# Fitting a helical minibinder to a Fido domain

How does a small protein cover a greasy patch when the rim of that patch is charged? The site on this Fido domain-containing protein from the Terrabacteria group has leucines, valines and a tryptophan in the middle, bordered by acidic side chains and the occasional arginine. A binder has to bury the former without stranding the latter away from water.

The target sequence: MRYLRLEDLLTLADDLGVPHIRDLGLLDSAAHRPQSSLFGRDAYPSLFEKAAVLLESIVRNHPLVDGNERLGWLSAVVFLGLNAVALDAPDDAAYDLVIGVATGSASGAESARMLEEWSRPSEASRAGR

The starting binder, 63 residues long: DELEELEKIIKIAAKGVFQALKMEDPSGDMKKKFRKIMKRIFKLLGRPFSEEAVETMMKEFFQ

Predicted starting complex, target first:
């Protein structure tokens, strides 16, 4: 399991052109949340729960002055890619999820479920199951 | 095999980069940022940067 470090998030933010940090502690927390443990167990056991909490920690807690949605999505993509998962979301759905996370209308569990669905072939065609 | 899987991951990650750049960035130099981020991704995955691969992906996404 490969995780993004604080330095990785800072570098990605700079590459995105949004280098101004509002709260470095919140960004550091976002880097570490996916590997958190609770009572000796992984707090986010699935790869997609880890990606979802990374996304949520950046998008909702606003560690940057600007570009939290951009960094959050990019970080989830890169995190999954480092762990051999191709996150292939439709453009409109990706945007809607990020906005839903930002406003609080999408839960962490909902986010993880959607990220997992977009990492499977033809998952949208199975909705009636 | 391993190389083919890494190329697939990089190509899909490029889609994700393009999606991120479209969020809240109506006026940046998206192509310049895309190239910079892709170079970062190649480095993170331990792959030599391929200018040709990135140019191909840019043509696909920035039509």
């Amino acid at each position: 399991m490969r995780y993004l470090r604080l330095e990785d998030l800072l570098t990605l933010a700079d590459d995105l052109g949004v280098p101004h940090i509002r709260d470095l502690g919140l960004l550091d927390s976002a880097a570490h949340r996916p590997q958190s443990s609770l009572f000796g167990r992984d707090a986010y056991p699935s790869l997609f729960e880890k990606a979802a909490v990374l996304l949520e920690s950046i998008v909702r807690n606003h560690p940057l002055v600007d570009g939290n949605e951009r960094l959050g999505w990019l970080s989830a993509v890169v995190f999954l890619g480092l762990n051999a998962v191709a996150l292939d979301a439709p453009d409109d759905a990706a945007y809607d999820l990020v906005i839903g996370v930002a406003t609080g209308s999408a839960s962490g569990a909902e986010s993880a479920r959607m990220l997992e669905e977009w990492s499977r072939p033809s998952e949208a065609s199975r909705a009636g199951r | 095999d391993e190389l083919e899987e890494l190329e697939k991951i990089i190509k899909i990650a490029a889609k994700g980069v393009f999606q991120a750049l479209k969020m809240e960035d109506p006026s940046g130099d998206m192509k310049k940022k895309f190239r910079k981020i892709m170079k970062r991704i190649f480095k993170l995955l331990g792959r030599p940067f391929s200018e040709e691969a990135v140019e191909t992906m840019m043509k696909e996404f920035f039509q």

Helix 1 of the binder runs past the target's Trp73 and the loop around Asp88, while helix 2 lies against the target's Asp15, Leu16, Val78 and Leu82. Every mutation below is in the binder, and each variant is built on and compared with the incumbent, the best design so far. All structures and binding effects here are computed, and only experiments could confirm them.

1. The predicted affinity of Leu21Tyr + Lys33Leu comes out far behind the incumbent's. In helix 2, Lys33 packs against the target's Leu16 and hydrogen-bonds to its backbone, whereas leucine only grazes the target's Asp15. Tyr21 in helix 1 picks up Leu16 and the Asp15 backbone, but the binder's Ala20 leaves the target's Leu74 for Arg70. Either mutation could be responsible.

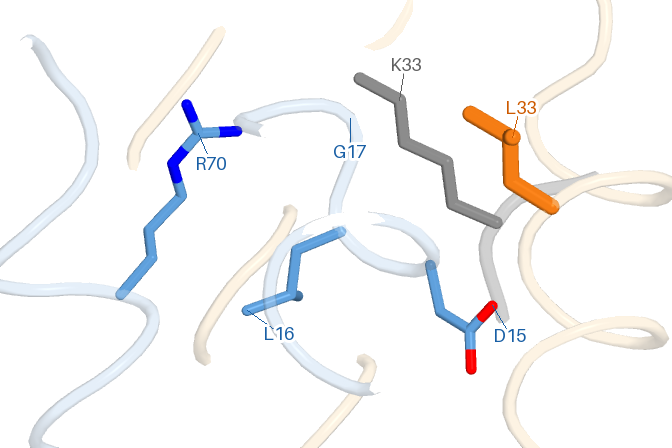
Lys33Leu beside the target's Asp15, Leu16, Gly17 and Arg70, with the old side chain gray, the new one orange and target residues blue. Each close-up shows one of several predicted models, with close polar atoms joined by dashes; the text goes by what most predictions agree on, which may be fewer bonds.

2. Next to the incumbent, Ala20Asn + Arg40Glu is predicted to bind much worse. No reliable pose emerges, so only the old contacts offer clues. Ala20 rests on the target's Leu74, an awkward neighbor for a polar amide. Arg40 in helix 2 forms a salt bridge with the target's Asp15, which glutamate would presumably repel.

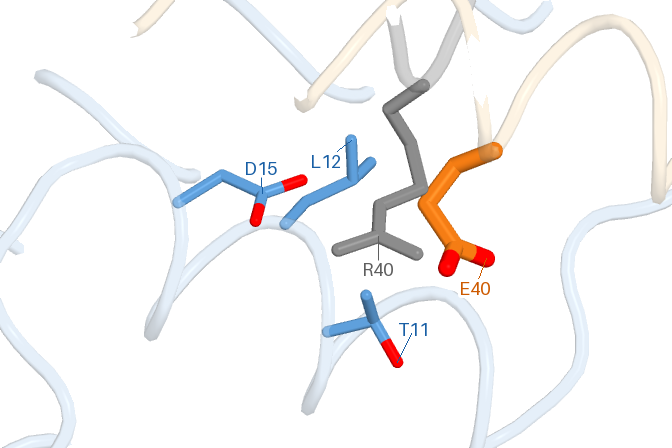
Arg40Glu with the target's Thr11, Leu12 and Asp15.

3. With the incumbent as the baseline, Val17Asp sharply lowers predicted affinity. Val17 in helix 1 packs against the target's Leu74; aspartate hardly reaches it, and the binder's Lys33 loses its backbone hydrogen bond. The likely cost is taking a carboxylate out of water and placing it among hydrocarbons.

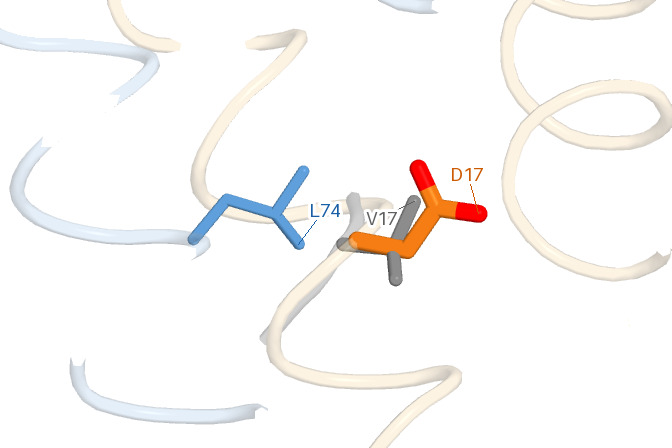
Val17Asp and the target's Leu74.

4. For Gln19Ser + Leu44Tyr, the expected effect on affinity is detrimental. Gln19 in helix 1 hydrogen-bonds to the target's Trp73, Asp91 and Ala89 backbone, while the shorter serine just brushes Asp91. In helix 2, Tyr44 trades a backbone hydrogen bond with the target's Arg2 for one with Tyr3, and packs on Arg2, Asp8 and Leu82. The pose shifts, and the binder's Lys15 loses its salt bridge to the target's Asp88.

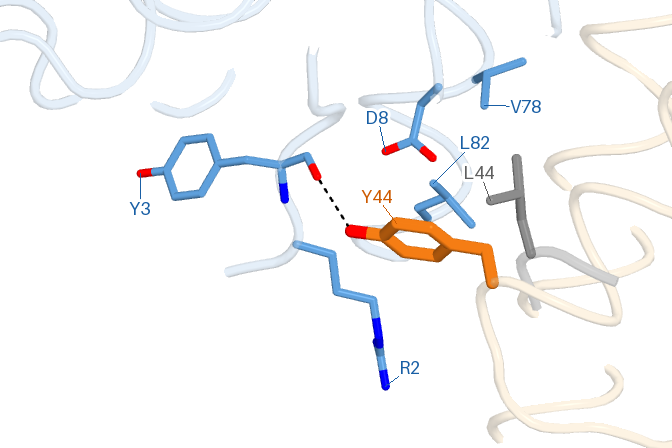
Leu44Tyr among the target's Arg2, Tyr3, Asp8, Val78 and Leu82.

5. Here we examine Lys22Pro + Lys33Tyr, which diminishes modelled binding. Pro22 touches the target's Tyr95 but gives up the lysine's salt bridge to Asp91, and proline may also strain helix 1. Tyr33 lies against the target's Leu16 and Gly17 without the old hydrogen bond. Two polar anchors are gone, and the binder settles into a different position.

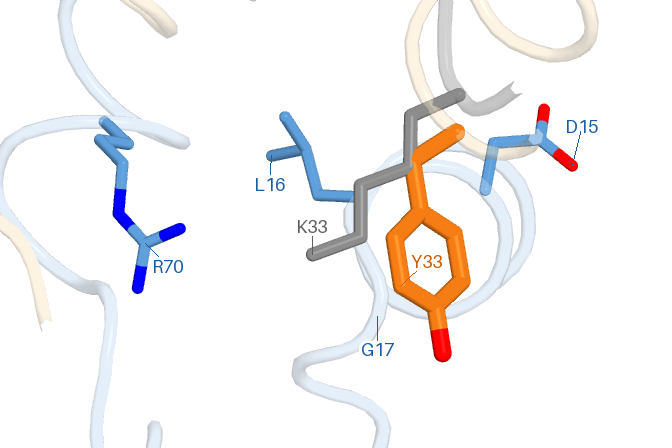
Lys33Tyr near the target's Asp15, Leu16, Gly17 and Arg70.

6. Set against the incumbent, Ile37Phe + Leu45Pro falls far behind in computed affinity. Both original residues sit in helix 2, Ile37 against the target's Asp15, Leu16 and Leu74, and Leu45 against its Leu82. The variant has no dependable pose. The ring might crowd a snug spot, or proline, lacking a backbone NH, might disrupt the helix.

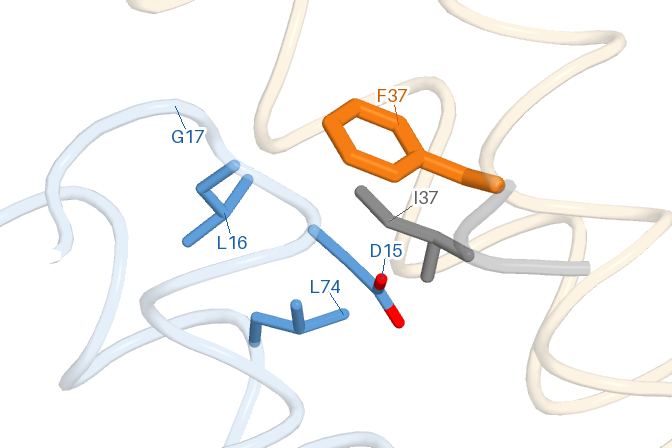
Ile37Phe with the target's Asp15, Leu16, Gly17 and Leu74.

7. Lys8His is predicted to bind the target better than the incumbent does. Lys8, early in helix 1, has no lasting contact with the target, and histidine only skims the target's Ala86. So light a touch does not really explain the gain. His8 is carried forward in the new incumbent.

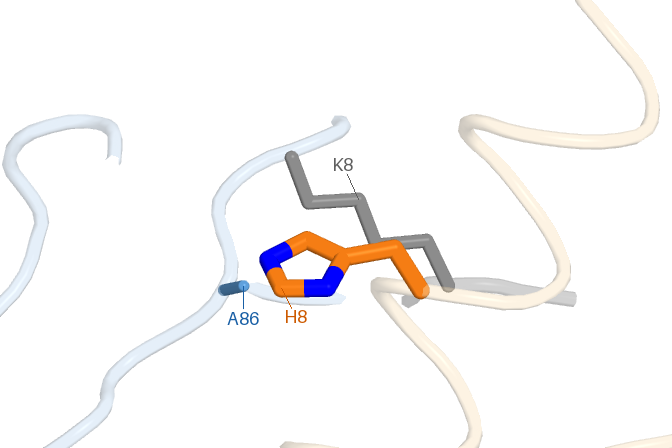
Lys8His next to the target's Ala86.

8. From this baseline, Gln19Asn + Asp25Glu greatly lowers expected affinity. Asparagine keeps the amide but is one methylene shorter: it still packs on the target's Asp91, yet makes none of glutamine's hydrogen bonds. The binder's Ala20 also loses the target's Leu74. Loop residue 25 merely goes from grazing the target's Arg70 to no stable contact, so the shortened amide is the likelier cause.

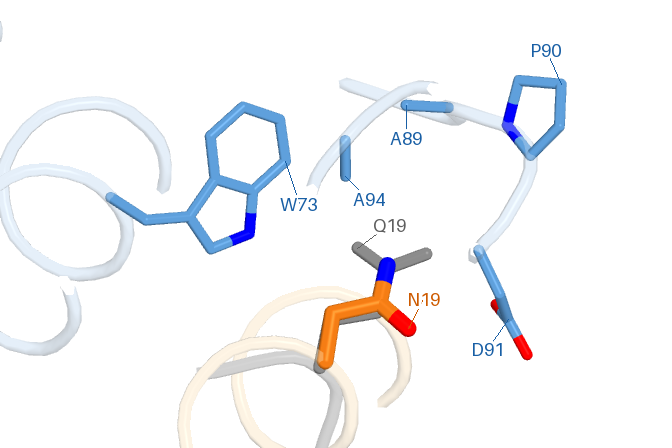
Gln19Asn with the target's Trp73, Ala89, Pro90, Asp91 and Ala94.

9. For Glu24Gln + Leu45Met, essentially no effect on affinity is expected. In the binder's loop, Glu24 sits near the like charge of the target's Glu69, and glutamine turns that encounter into a hydrogen bond. Meanwhile Met45 holds the target's Leu82 more loosely than leucine does. A gain and a loss may cancel, or neither may matter much. The incumbent stays.

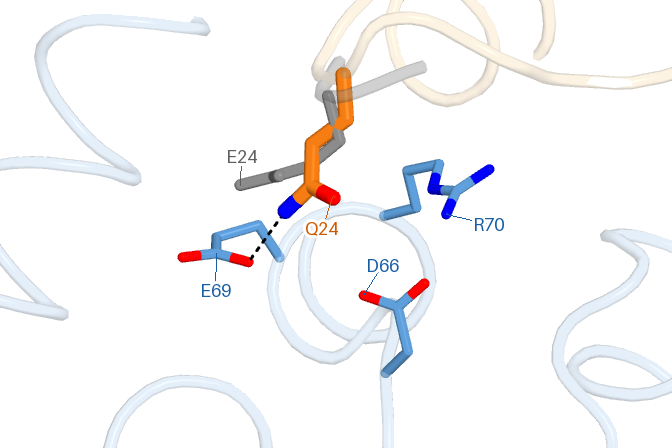
Glu24Gln beside the target's Asp66, Glu69 and Arg70.

10. Next comes Leu21Ile + Lys33Arg, and predicted binding is diminished. Arg33 reproduces the lysine's contacts, including its unfavorable closeness to the target's Arg70. Leu21 packs on the target's Leu16, which isoleucine only brushes. That loosening is the visible difference, although the two mutations cannot be separated.

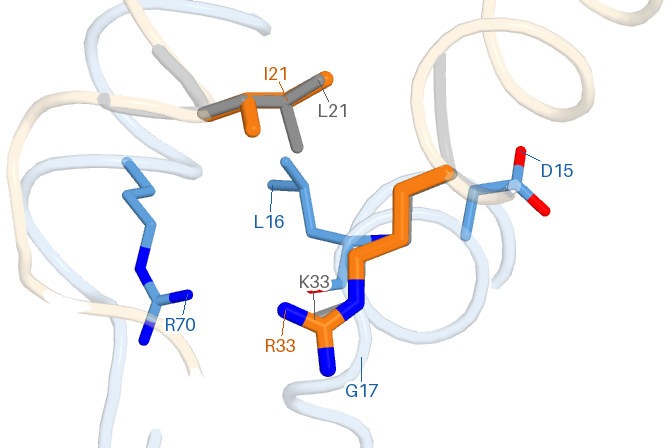
Lys33Arg and Leu21Ile with the target's Asp15, Leu16, Gly17 and Arg70.

11. The computed affinity of Ala20Arg comes out far behind, and this single mutation leaves no trustworthy pose. Alanine's methyl group sits directly against the target's Leu74, probably with no room for a long, charged replacement. That reading also fits the earlier variant containing Asn20.

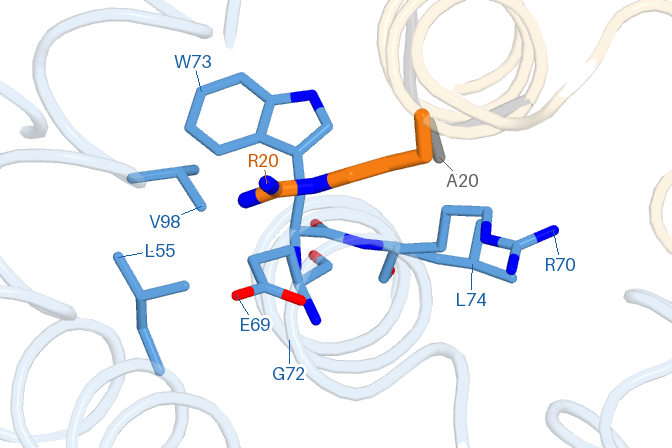
Ala20Arg, laid onto the earlier design's pose, among the target's Glu69, Arg70, Trp73 and Leu74.

12. Next to the incumbent, Gly16Trp + Lys33Tyr binds far worse in the model. Gly16 in helix 1 lightly touches the target's Trp73 and Val77. Tryptophan packs on Val77 and Ala86 and hydrogen-bonds to the Leu87 backbone, but the binder's Ile9 comes off the target's Gly81 and Ala84, perhaps levered away by the added bulk. Tyr33 again lacks the lysine's hydrogen bond, so the blame may be shared.

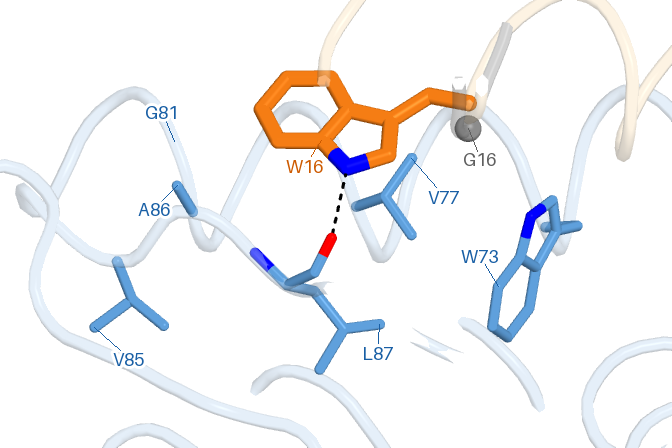
Gly16Trp with the target's Trp73, Val77, Ala86 and Leu87.

13. Relative to the incumbent, Glu24Ala + Arg40Thr raises predicted affinity. Ala24 removes the repulsion with the target's Glu69 and packs on its Arg70. Thr40 swaps the salt bridge to the target's Asp15 for a hydrogen bond, keeps Thr11 and adds Leu12, while the binder's Val17 firms up against the target's Leu74. Smaller side chains may let the surfaces close in, though neither mutation can claim the credit alone. Both join the incumbent.

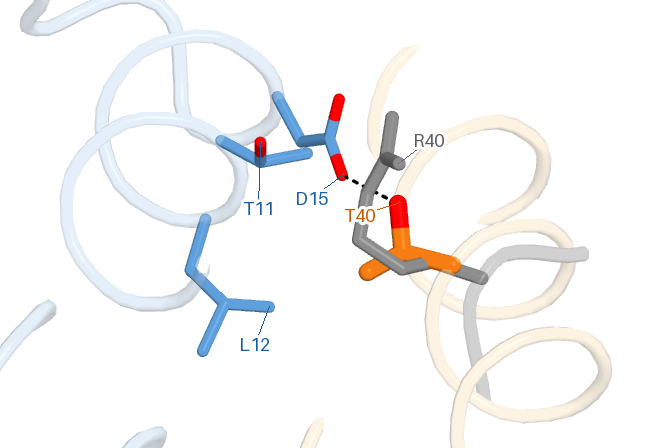
Arg40Thr with the target's Thr11, Leu12 and Asp15.

14. The expected effect of Ile12Lys + Asp25Pro on affinity is beneficial. In helix 1, Ile12 packs on the target's Ala86, Leu87 and Asp88. Lysine lets go of Leu87 but keeps the other two and adds a salt bridge to Asp88, a natural match for this acidic edge. Position 25 makes no steady target contact before or after, though proline may help by stiffening the loop. Both mutations are kept.

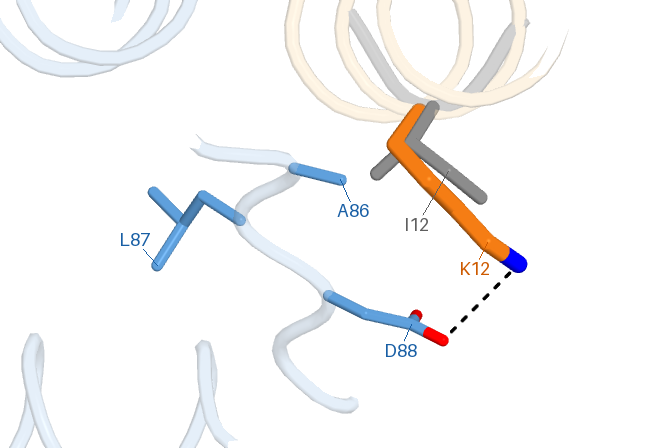
Ile12Lys alongside the target's Ala86, Leu87 and Asp88.

15. Phe18Arg leaves modelled binding about unaffected. Phe18 in helix 1 has no regular partner on the target, and arginine reaches the target's Asp91 to form a salt bridge. However, the binder's Lys22 loses its own bridge to that residue, so one cation seems simply to replace another. The incumbent keeps Phe18.

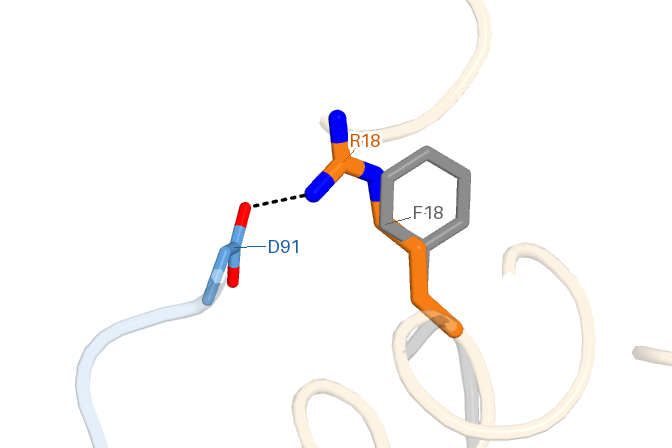
Phe18Arg and the target's Asp91.

16. In predicted affinity, Val17Ala comes out roughly even with the incumbent. Alanine has little contact with the target's Leu74, and the binder's Lys33 loses its hydrogen bond, but Ala20 and Leu21 gain packing on the target's Arg70 and Leu16, respectively. Val17Asp lost similar contacts with a far worse result, which suggests that its charge was the problem. Val17 is retained.

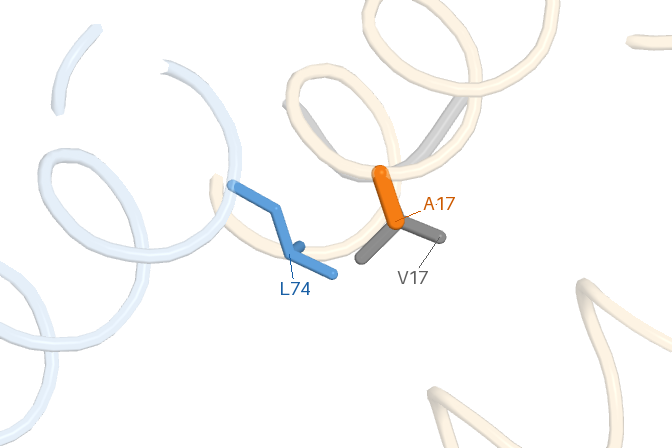
Val17Ala and the target's Leu74.

17. Glu5Gly + Gln19Ser is expected to bind worse than the incumbent. Serine keeps a hydrogen bond to the target's Asp91 but loses those to Trp73 and the Ala89 backbone, along with glutamine's packing. Position 5 has no steady target contact either way, although glycine may loosen helix 1. Every variant that shortens Gln19 falls behind, which hints that reach matters, though each also carries a second mutation.

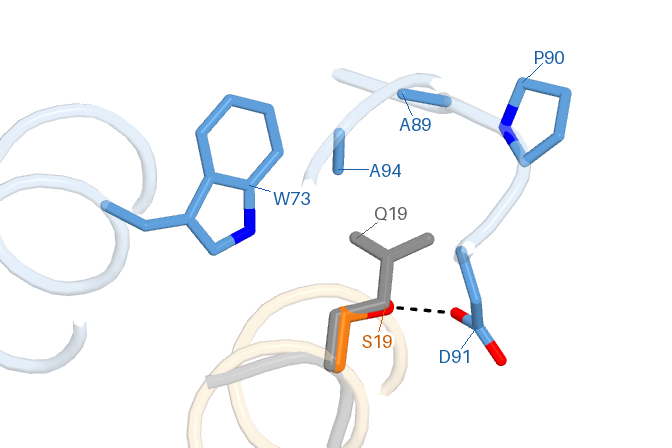
Gln19Ser with the target's Trp73, Ala89, Pro90, Asp91 and Ala94.

The best design overall is variant 14, which carries Lys8His + Ile12Lys + Glu24Ala + Asp25Pro + Arg40Thr. It is predicted to bind far better than the starting design, with a confidently modelled interface.

Its sequence: DELEELEHIIKKAAKGVFQALKMAPPSGDMKKKFRKIMKTIFKLLGRPFSEEAVETMMKEFFQ

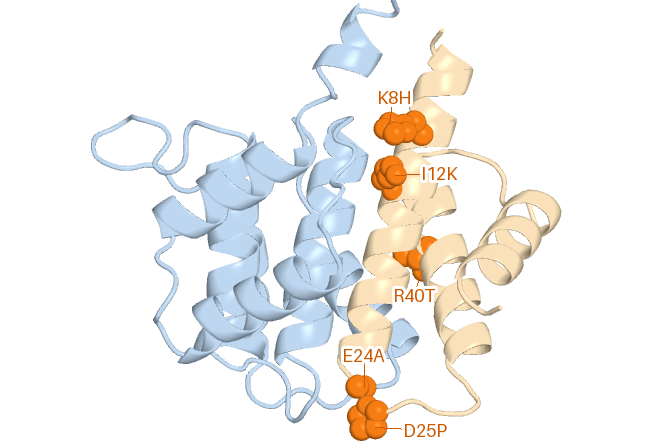
The final complex, with the target pale blue, the binder pale orange and side chains that differ from the start as orange spheres.

So what does this target want? In the center, the predictions favor nonpolar binder residues of modest size: Ala20 and valine or alanine at 17 by the target's Leu74, with Ile37 alongside. The binder's Ile9, Met23, Ile41 and Leu45 extend that surface over the target's Ala84, Trp73, Val78 and Leu82, respectively.

At the rim, they favor polar groups with the right reach. The binder's Gln19 ties together the target's Trp73, Ala89 and Asp91. Lysines at 12 and 15 meet the target's Asp88, Lys22 meets Asp91, and Lys33 bonds to the Leu16 backbone. Small, uncharged residues at binder positions 24 and 40 do well as a pair, and the best design also keeps His8 and Pro25, whose roles are unclear.

The predictions argue most clearly against an acidic residue at binder position 17 or a large, charged one at 20. Less certainly, since these changes came in pairs, they disfavor shortening Gln19, replacing Lys33, adding bulk at 16 or 37, placing an acid at 40 and putting proline in either contact helix.